Researcher: The target is a VOC family protein with this sequence: MHAINWFEIPVLDLDRAIRFYETLFATPLQRTDCGGGMAIFPYQEGGVGGGLVQSDSISPAASGVLPYLNAKDGLDTLLGRLQTLGASITLPKTEISPEIGHIAIFIDSEGNRIGLHQEP

The binder is a nanobody, numbered sequentially along its chain, and it starts as: ELQLVESGGGLVQAGGSLTVSCAASGFTFKKYVDGWSRQAPGKERELVAYIFFFGHTGYEDTVKGRFTISRDNAKNTLYLQMNSLKPEDTAMYYCARSDLANGGKDYWGQGTQVTVSG

Predicted structure:
């Protein structure tokens, strides 16, 4: 059982956000014909999914809830891509402990504050 | 068998109202988006309205304020309430459901005709 079942990252420009996150994670995001205004991070049934959402009811923010996304390709690799994308890295690669691993925090293309976590 | 079955279409006068329904059956995935699309003769199918499984909705600009999408989860039925209908709303209306997991897959109904005269 996970503490979260679904997450949504608000965006102002869905196409711009898709380009940002596809570059960051080197992975295509899923669009759907009957779900305009959303792009889905790939996930498997039984896992935790989420997406980029362009909606009048939610807006990007540099404060508030802070999700830590999985640094699957390695935090050094993701930080390099963030620098190429011109993103603001507000917390550089930081070891929490040998047991917990490393984190970083950046501001995405939409103005959201987003964390990254790499397990040991 | 996975099915989406639309109903409730018909002929209505301009300025009138109509509700179309879509009964969903056989679906087991929990994270999805439902939508209504329409296709007028000789035109491409266009998304009209959508509703995510948590209830977020969106509308095509020309129907905002006139159309309302909703879902009765207990009946697994999707609705489109159409008010202030115009002749340009005449189309075959299709419901769809998209699985948001496992790379996604879209399921479509066969459509129900809405004709606005006047």
């Amino acid at each position: 059982m996970h503490a979260i079942n679904w997450f949504e990252i608000p965006v102002l420009d869905l196409d711009r956000a898709i380009r940002f996150y596809e570059t960051l994670f080197a992975t295509p995001l899923q669009r759907t014909d009957c779900g305009g205004g959303m792009a889905i991070f790939p996930y498997q049934e039984g896992g935790v999914g989420g997406g980029l959402v362009q909606s009048d009811s939610i807006s990007p923010a540099a404060s508030g809830v802070l999700p830590y996304l999985n640094a699957k390709d390695g935090l050094d690799t993701l930080l390099g891509r963030l620098q190429t994308l011109g993103a603001s890295i507000t917390l550089p690669k930081t070891e929490i402990s040998p047991e917990i691993g490393h984190i970083a925090i950046f501001i995405d293309s939409e103005g959201n504050r987003i964390g990254l976590h790499q397990e040991p | 068998e996975l099915q989406l079955v639309e109903s409730g279409g018909g002929l209505v006068q301009a300025g009138g109202s109509l509700t179309v329904s879509c009964a969903a059956s056989g679906f087991t995935f929990k994270k999805y988006v439902d939508g209504w699309s329409r296709q007028a003769p000789g035109k491409e199918r266009e998304l009209v309205a959508y509703i995510f499984f948590f209830g977020h909705t969106g509308y095509e600009d020309t129907v905002k304020g006139r159309f309302t999408i909703s879902r009765d989860n207990a009946k697994n039925t999707l609705y489109l309430q159409m008010n202030s209908l115009k002749p340009e709303d005449t189309a075959m209306y299709y419901c769809a459901r998209s699985d948001l997991a496992n790379g996604g897959k879209d399921y479509w109904g066969q459509g129900t005709q809405v004709t606005v005269s006047g």

How does it sit on the target?

Modeller: The structures and outcomes here all come from a structural model, so they are plausible predictions that no measurement has confirmed. The nanobody mostly covers loops. Its Lys31, Phe53, Phe54 and Leu100 gather around target Trp6, while its Val33, Leu47, Tyr50 and Ala96 lie along the target stretch from Cys34 to Gly36. CDR3 also reaches target Gln30, Tyr43 and Glu45.

Researcher: The first round is Leu100His, in CDR3. What happens?

Modeller: The leucine rests against target Trp6 and Ile40. With histidine, computed binding is essentially unchanged, so the starting design remains the incumbent, the best so far and the basis for the next round. The ring keeps Ile40 and trades Trp6 for target Thr32. Hydrogen bonds are both gained and lost elsewhere, perhaps cancelling out.

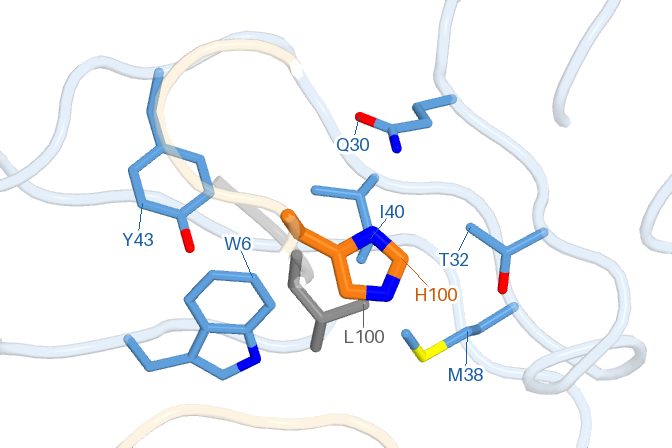
Leu100His near Trp6, Thr32 and Ile40, with the old side chain gray, the new one orange and target residues blue. Throughout, dashed lines are the polar contacts of just the one model drawn; only those that persist from model to model count as bonds in the text.

Researcher: What about Asp106Thr, further along CDR3?

Modeller: The aspartate sits close to target Asp33, another negative charge. The substitution is predicted to strengthen binding, and this design becomes the incumbent. Threonine touches Asp33 and hydrogen-bonds to it, and binder Val33 picks up target Thr32. Replacing a repelling charge with a neutral hydrogen-bond donor probably explains the gain.

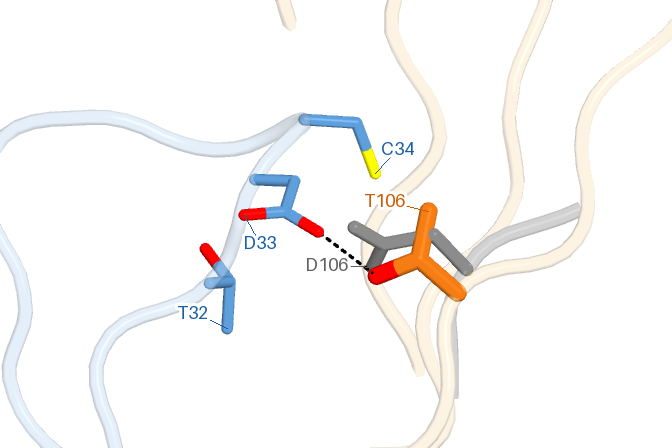
Asp106Thr beside target Thr32, Asp33 and Cys34.

Researcher: And Leu100Gln/Gly103Leu, both in CDR3?

Modeller: Leu100 spans target Trp6 and Ile40, while Gly103 only grazes target Gln30 and Tyr43. The pair ranks far lower. The nanobody cannot be placed reliably, so there are no new contacts to read. Losing a hydrophobic side chain or crowding the loop at the glycine could each hurt, but their effects cannot be separated.

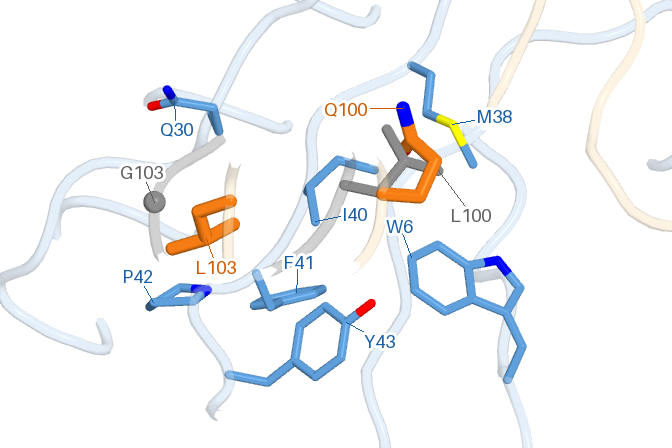
Leu100Gln/Gly103Leu among target Trp6, Gln30, Ile40 and Tyr43.

Researcher: How does Val33Gln fare in CDR1?

Modeller: The valine lies against target Thr32, Cys34 and Gly35. Computed binding goes down. Glutamine keeps the latter two contacts and hydrogen-bonds to Thr32, but binder Thr106 loses its bond to target Asp33, and binder Asp99 its backbone bond to target Gln30. The longer side chain may shift the fit at a cost that new contacts elsewhere do not repay.

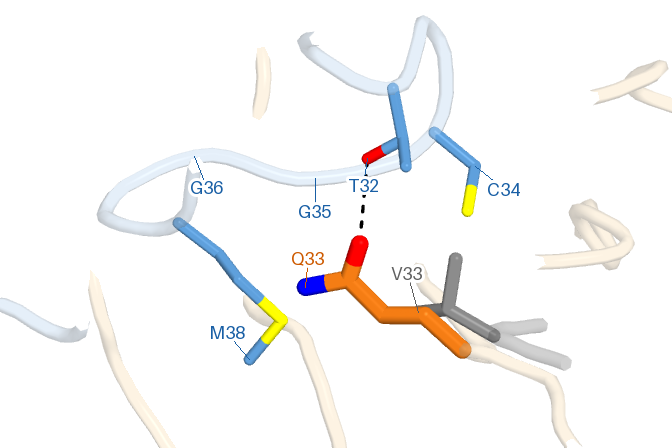
Val33Gln with target Thr32, Cys34 and Gly35.

Researcher: What does Phe53Glu do in CDR2?

Modeller: The phenylalanine leans on target Trp6. This variant is predicted to bind more weakly. Glutamate finds no lasting partner, and hydrogen bonds from binder Tyr50 and Asp99 also disappear. A charged group that favors water is probably a poor replacement for a ring against tryptophan.

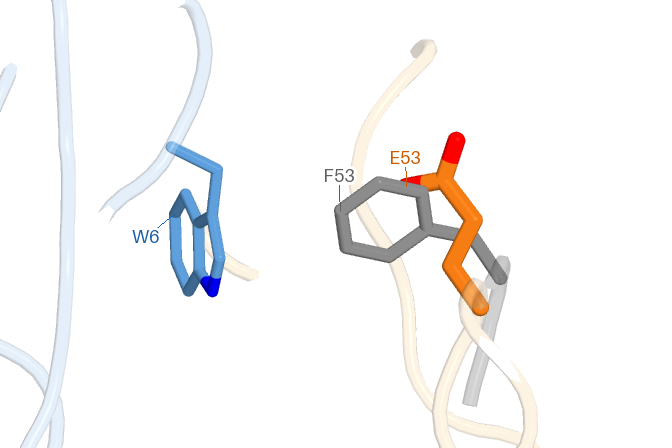
Phe53Glu next to target Trp6.

Researcher: Back in CDR3, what comes of Gly104Tyr?

Modeller: The glycine hydrogen-bonds through its backbone to target Gln30. With tyrosine the design ranks worse, and its placement is too uncertain to describe contacts. The loop may need glycine's flexibility here, or lack room for a ring.

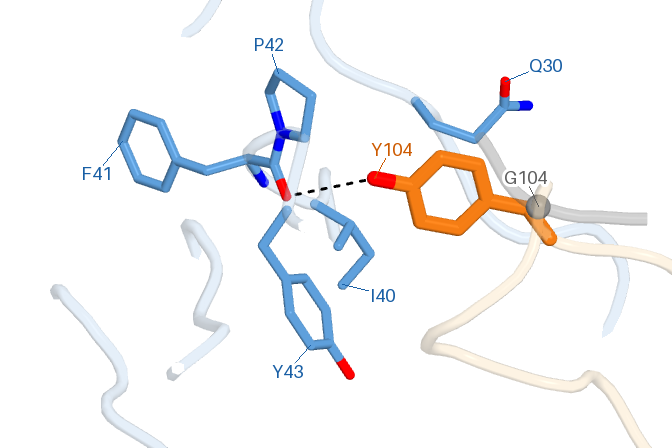
Gly104Tyr near target Gln30, Pro42 and Tyr43.

Researcher: Suppose the substitutions are Tyr50Ile/Asp99Phe.

Modeller: Tyr50 in CDR2 covers target Gly35 and Gly36 and hydrogen-bonds to the Gly36 backbone. Asp99 in CDR3 makes a backbone bond to target Gln30 and sits near the like charge of target Glu45. Together they are predicted to weaken binding when substituted this way. Isoleucine only brushes target Cys34 and Gly36, and phenylalanine hardly reaches Glu45. Glycines expose backbone that suits a flat ring with a hydroxyl, so losing tyrosine is a plausible cause, though neither substitution is isolated.

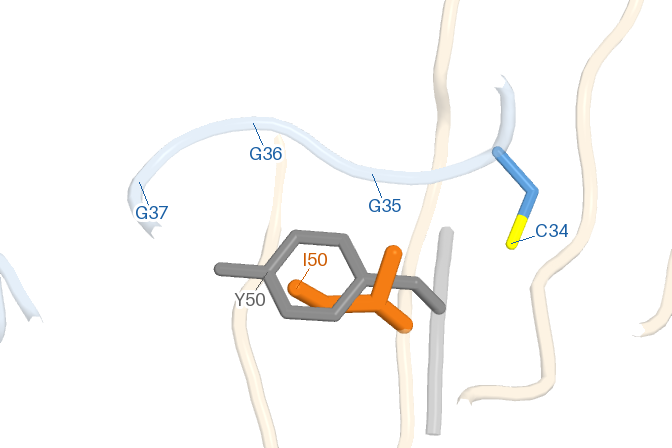
Tyr50Ile along target Cys34, Gly35 and Gly36.

Researcher: And Phe52Pro, in CDR2?

Modeller: Phe52 touches Met38 on a target strand. The ranking hardly moves, and the incumbent stays. Proline still meets Met38, and binder Trp108 gains contact with target Asp33. A smaller nonpolar ring seems to be enough here.

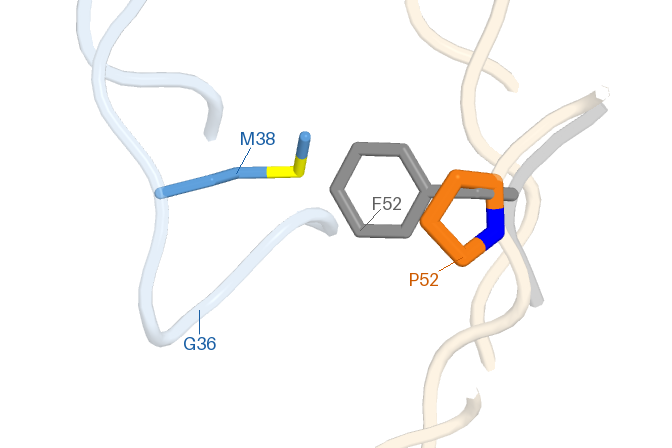
Phe52Pro with target Gly36 and Met38.

Researcher: What happens with Ser98Glu in CDR3?

Modeller: In the incumbent, the serine rests on target Thr32. The glutamate variant is predicted to bind more tightly and is carried forward. It lies against target Thr32 and Asp33, and hydrogen-bonds to target Gln30 and the backbone of Asp33 and Cys34. Backbone amides are good partners for a carboxylate, which probably outweighs both the nearby charge of Asp33 and the loss of binder Gly104's bond to Gln30.

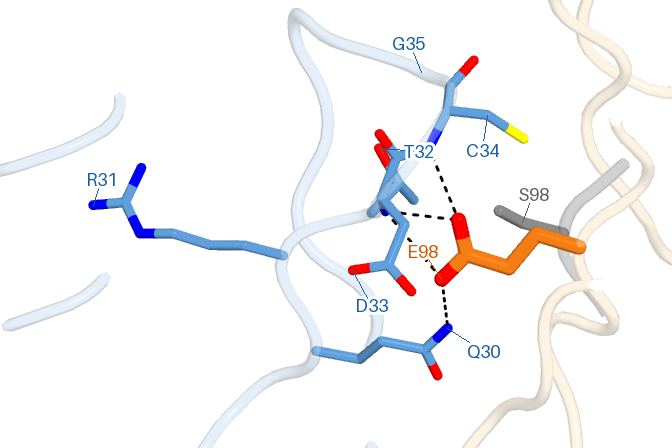
Ser98Glu beside target Gln30, Thr32, Asp33 and Cys34.

Researcher: How about His56Arg in CDR2?

Modeller: The histidine has no consistent contact with the target at this stage. Computed binding stays about level, so histidine is kept. Arginine forms a salt bridge with target Glu8 and touches target Val53, but binder Val33, Asp99 and Asn102 lose contacts. Those losses, or the cost of pinning down a flexible side chain, may offset the bridge.

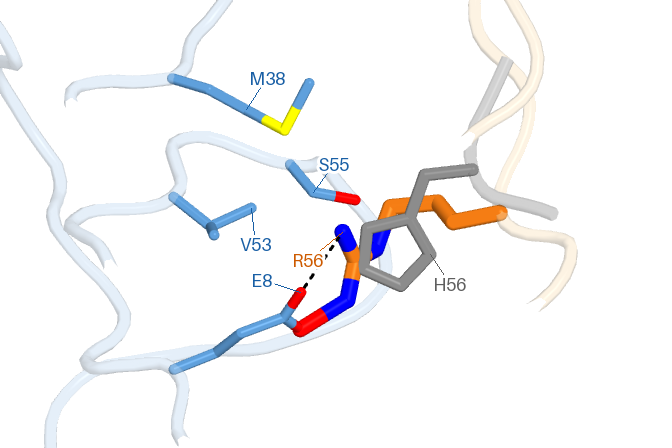
His56Arg near target Glu8 and Val53.

Researcher: What does the round with Phe54Asn/Asn102Thr show?

Modeller: Phe54 in CDR2 sits against target Trp6. Asn102 in CDR3 pairs backbone to backbone with target Tyr43, and also touches target Glu45 and bonds to its backbone. The combination ranks higher, and both substitutions enter the incumbent. Asn54 hydrogen-bonds to target Glu8. Thr102 keeps the backbone pairing, bonds further to the Tyr43 backbone and rests on target Pro42. Binder Ala101 also gains a backbone bond to Tyr43, though some contacts elsewhere lapse. A closer polar match at either site could be responsible.

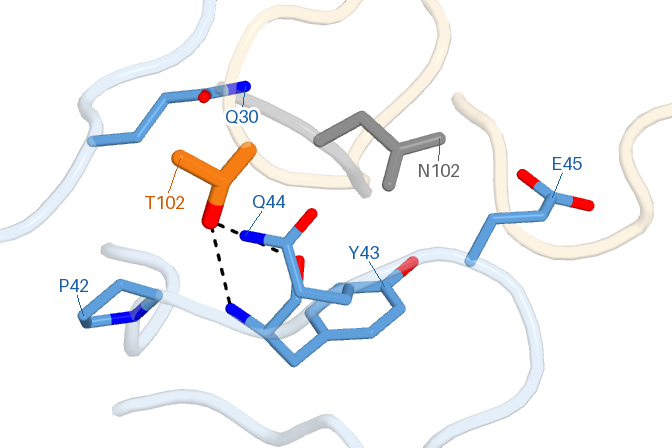
Asn102Thr with target Pro42, Tyr43 and Glu45.

Researcher: Returning to binder position 106, what about Thr106His?

Modeller: The threonine touches and hydrogen-bonds to target Asp33. Histidine ranks lower. It makes the same kinds of contact, and binder Val33 and Glu98 even gain target Cys34, so the contacts do not explain the drop.

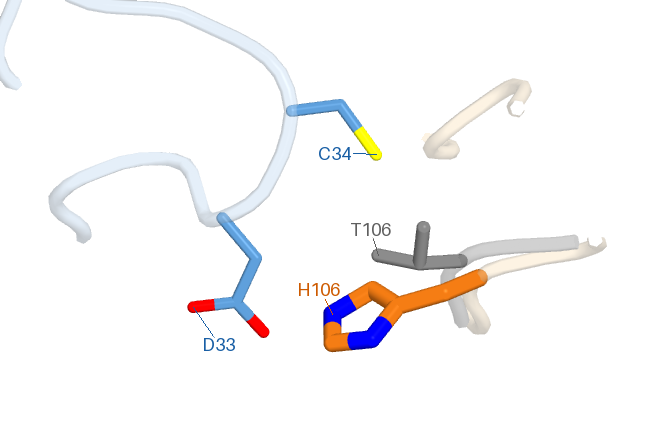
Thr106His beside target Asp33 and Cys34.

Researcher: And Ala101Tyr/Gly103Gln in CDR3?

Modeller: Ala101 nestles against target Tyr43 and bonds to it through the backbone, while Gly103 just skims target Gln30. Computed binding goes down with this pair. Tyrosine contacts target Tyr43 and Glu45 but loses that bond, and Gln103 gains a backbone bond to Gln30. Added bulk at either position may disturb the loop's close approach.

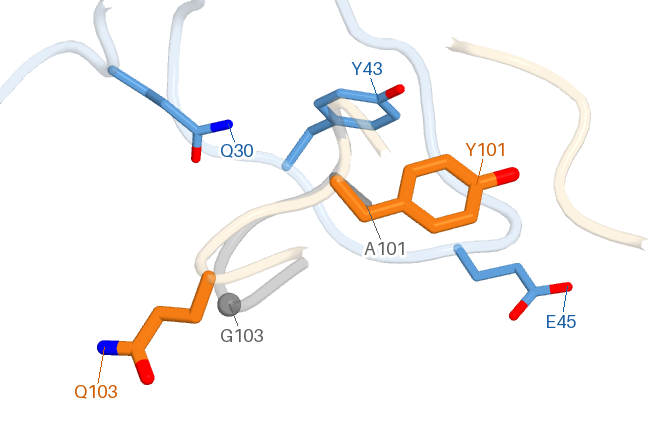
Ala101Tyr/Gly103Gln among target Gln30, Tyr43 and Glu45.

Researcher: What is the effect of Phe29Arg in CDR1?

Modeller: The phenylalanine makes only glancing contact with target Glu45. Predicted binding is much the same, and the incumbent holds. Arginine lies against Glu45 and forms a salt bridge, which may repay little more than the cost of taking both charges out of water.

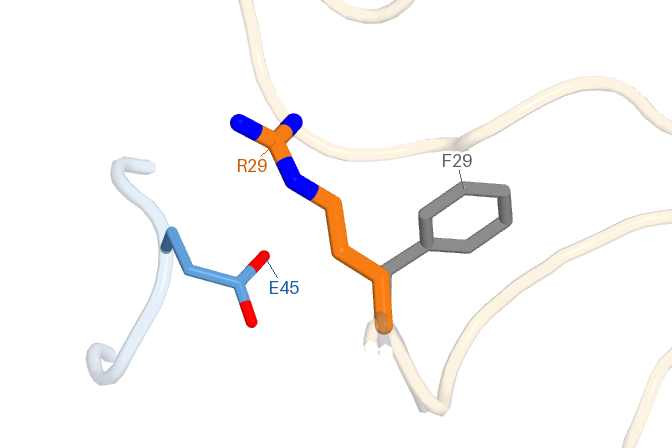
Phe29Arg next to target Glu45.

Researcher: How does Gly35Leu/Glu98Lys compare?

Modeller: The binder's own Gly35, in CDR1, scarcely meets target Cys34. Glu98 rests on target Thr32 and Asp33 and holds the backbone of Asp33 and Cys34. This design ranks far worse. Leucine finds no stable contact, and lysine turns to target Gln30, giving up the backbone bonds. Binder Val33, Leu47 and Tyr50 also lose contacts along that target loop. Lysine might look suited to Asp33, but it cannot accept hydrogen bonds from amides. That may be the cause, although leucine's bulk could contribute too.

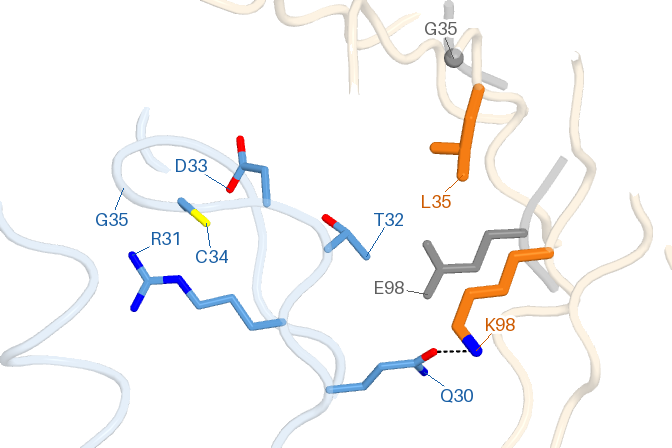
Gly35Leu/Glu98Lys with target Gln30, Thr32, Asp33 and Cys34.

Researcher: What about Asp99Ser in CDR3?

Modeller: The aspartate sits near the negative charge of target Glu45. The variant ranks about equally and is not adopted. Serine removes the like-charge pairing but only brushes target Gln30, suggesting that this repulsion costs little.

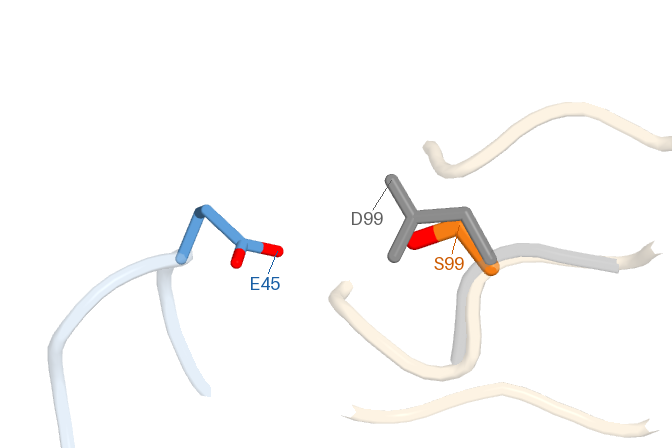
Asp99Ser near target Glu45.

Researcher: And Phe53Ile in CDR2?

Modeller: Phe53 still lies against target Trp6. Isoleucine is predicted to weaken binding greatly. It makes no lasting target contact, while binder Phe52 loses target Thr32 and binder His56 no longer rests against target Glu8. Since glutamate also loses Trp6, the position seems to need the reach and flat face of a ring, beyond simple hydrophobicity.

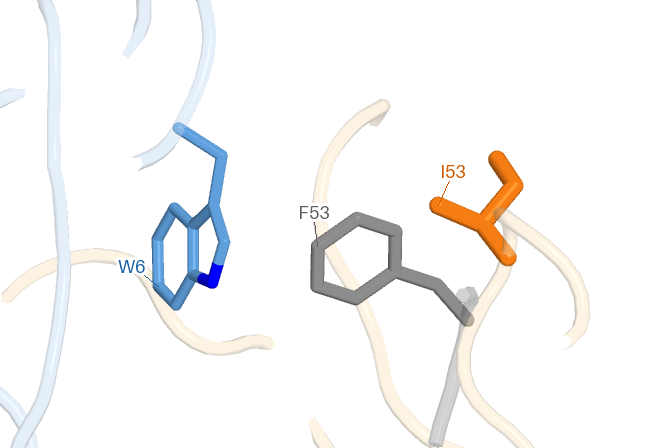
Phe53Ile beside target Trp6.

Researcher: Which design comes out best overall?

Modeller: The one carrying Phe54Asn/Ser98Glu/Asn102Thr/Asp106Thr. It ranks far better than the start, and its interface is predicted with confidence. Its sequence is: ELQLVESGGGLVQAGGSLTVSCAASGFTFKKYVDGWSRQAPGKERELVAYIFFNGHTGYEDTVKGRFTISRDNAKNTLYLQMNSLKPEDTAMYYCAREDLATGGKTYWGQGTQVTVSG

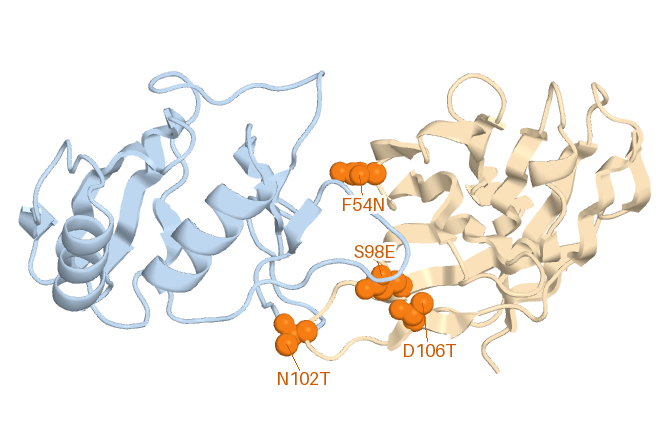
The whole final complex, with the target pale blue, the binder pale orange and the side chains that differ from the start as orange spheres.

Researcher: So what does this target want from a binder?

Modeller: Around target Trp6, the predictions favor an aromatic ring at binder position 53, with Leu100 alongside. On the target loop from Thr32 to Gly36, they favor glutamate at binder position 98 to accept backbone hydrogen bonds and threonine at 106 to meet target Asp33, with binder Val33 and Tyr50 retained. Binder Asn54 and Thr102 are favored as a pair, bonding to target Glu8 and the backbone of target Tyr43.

They disfavor aspartate or histidine at binder position 106, glutamine at 33, and loss of the ring at 53. Small residues look safest at binder positions 35, 101, 103 and 104, although only 104 is changed on its own. Binder positions 29, 52, 56, 99 and 100 each tolerate a substitution, but adding salt bridges to target Glu8 or Glu45 brings no predicted gain.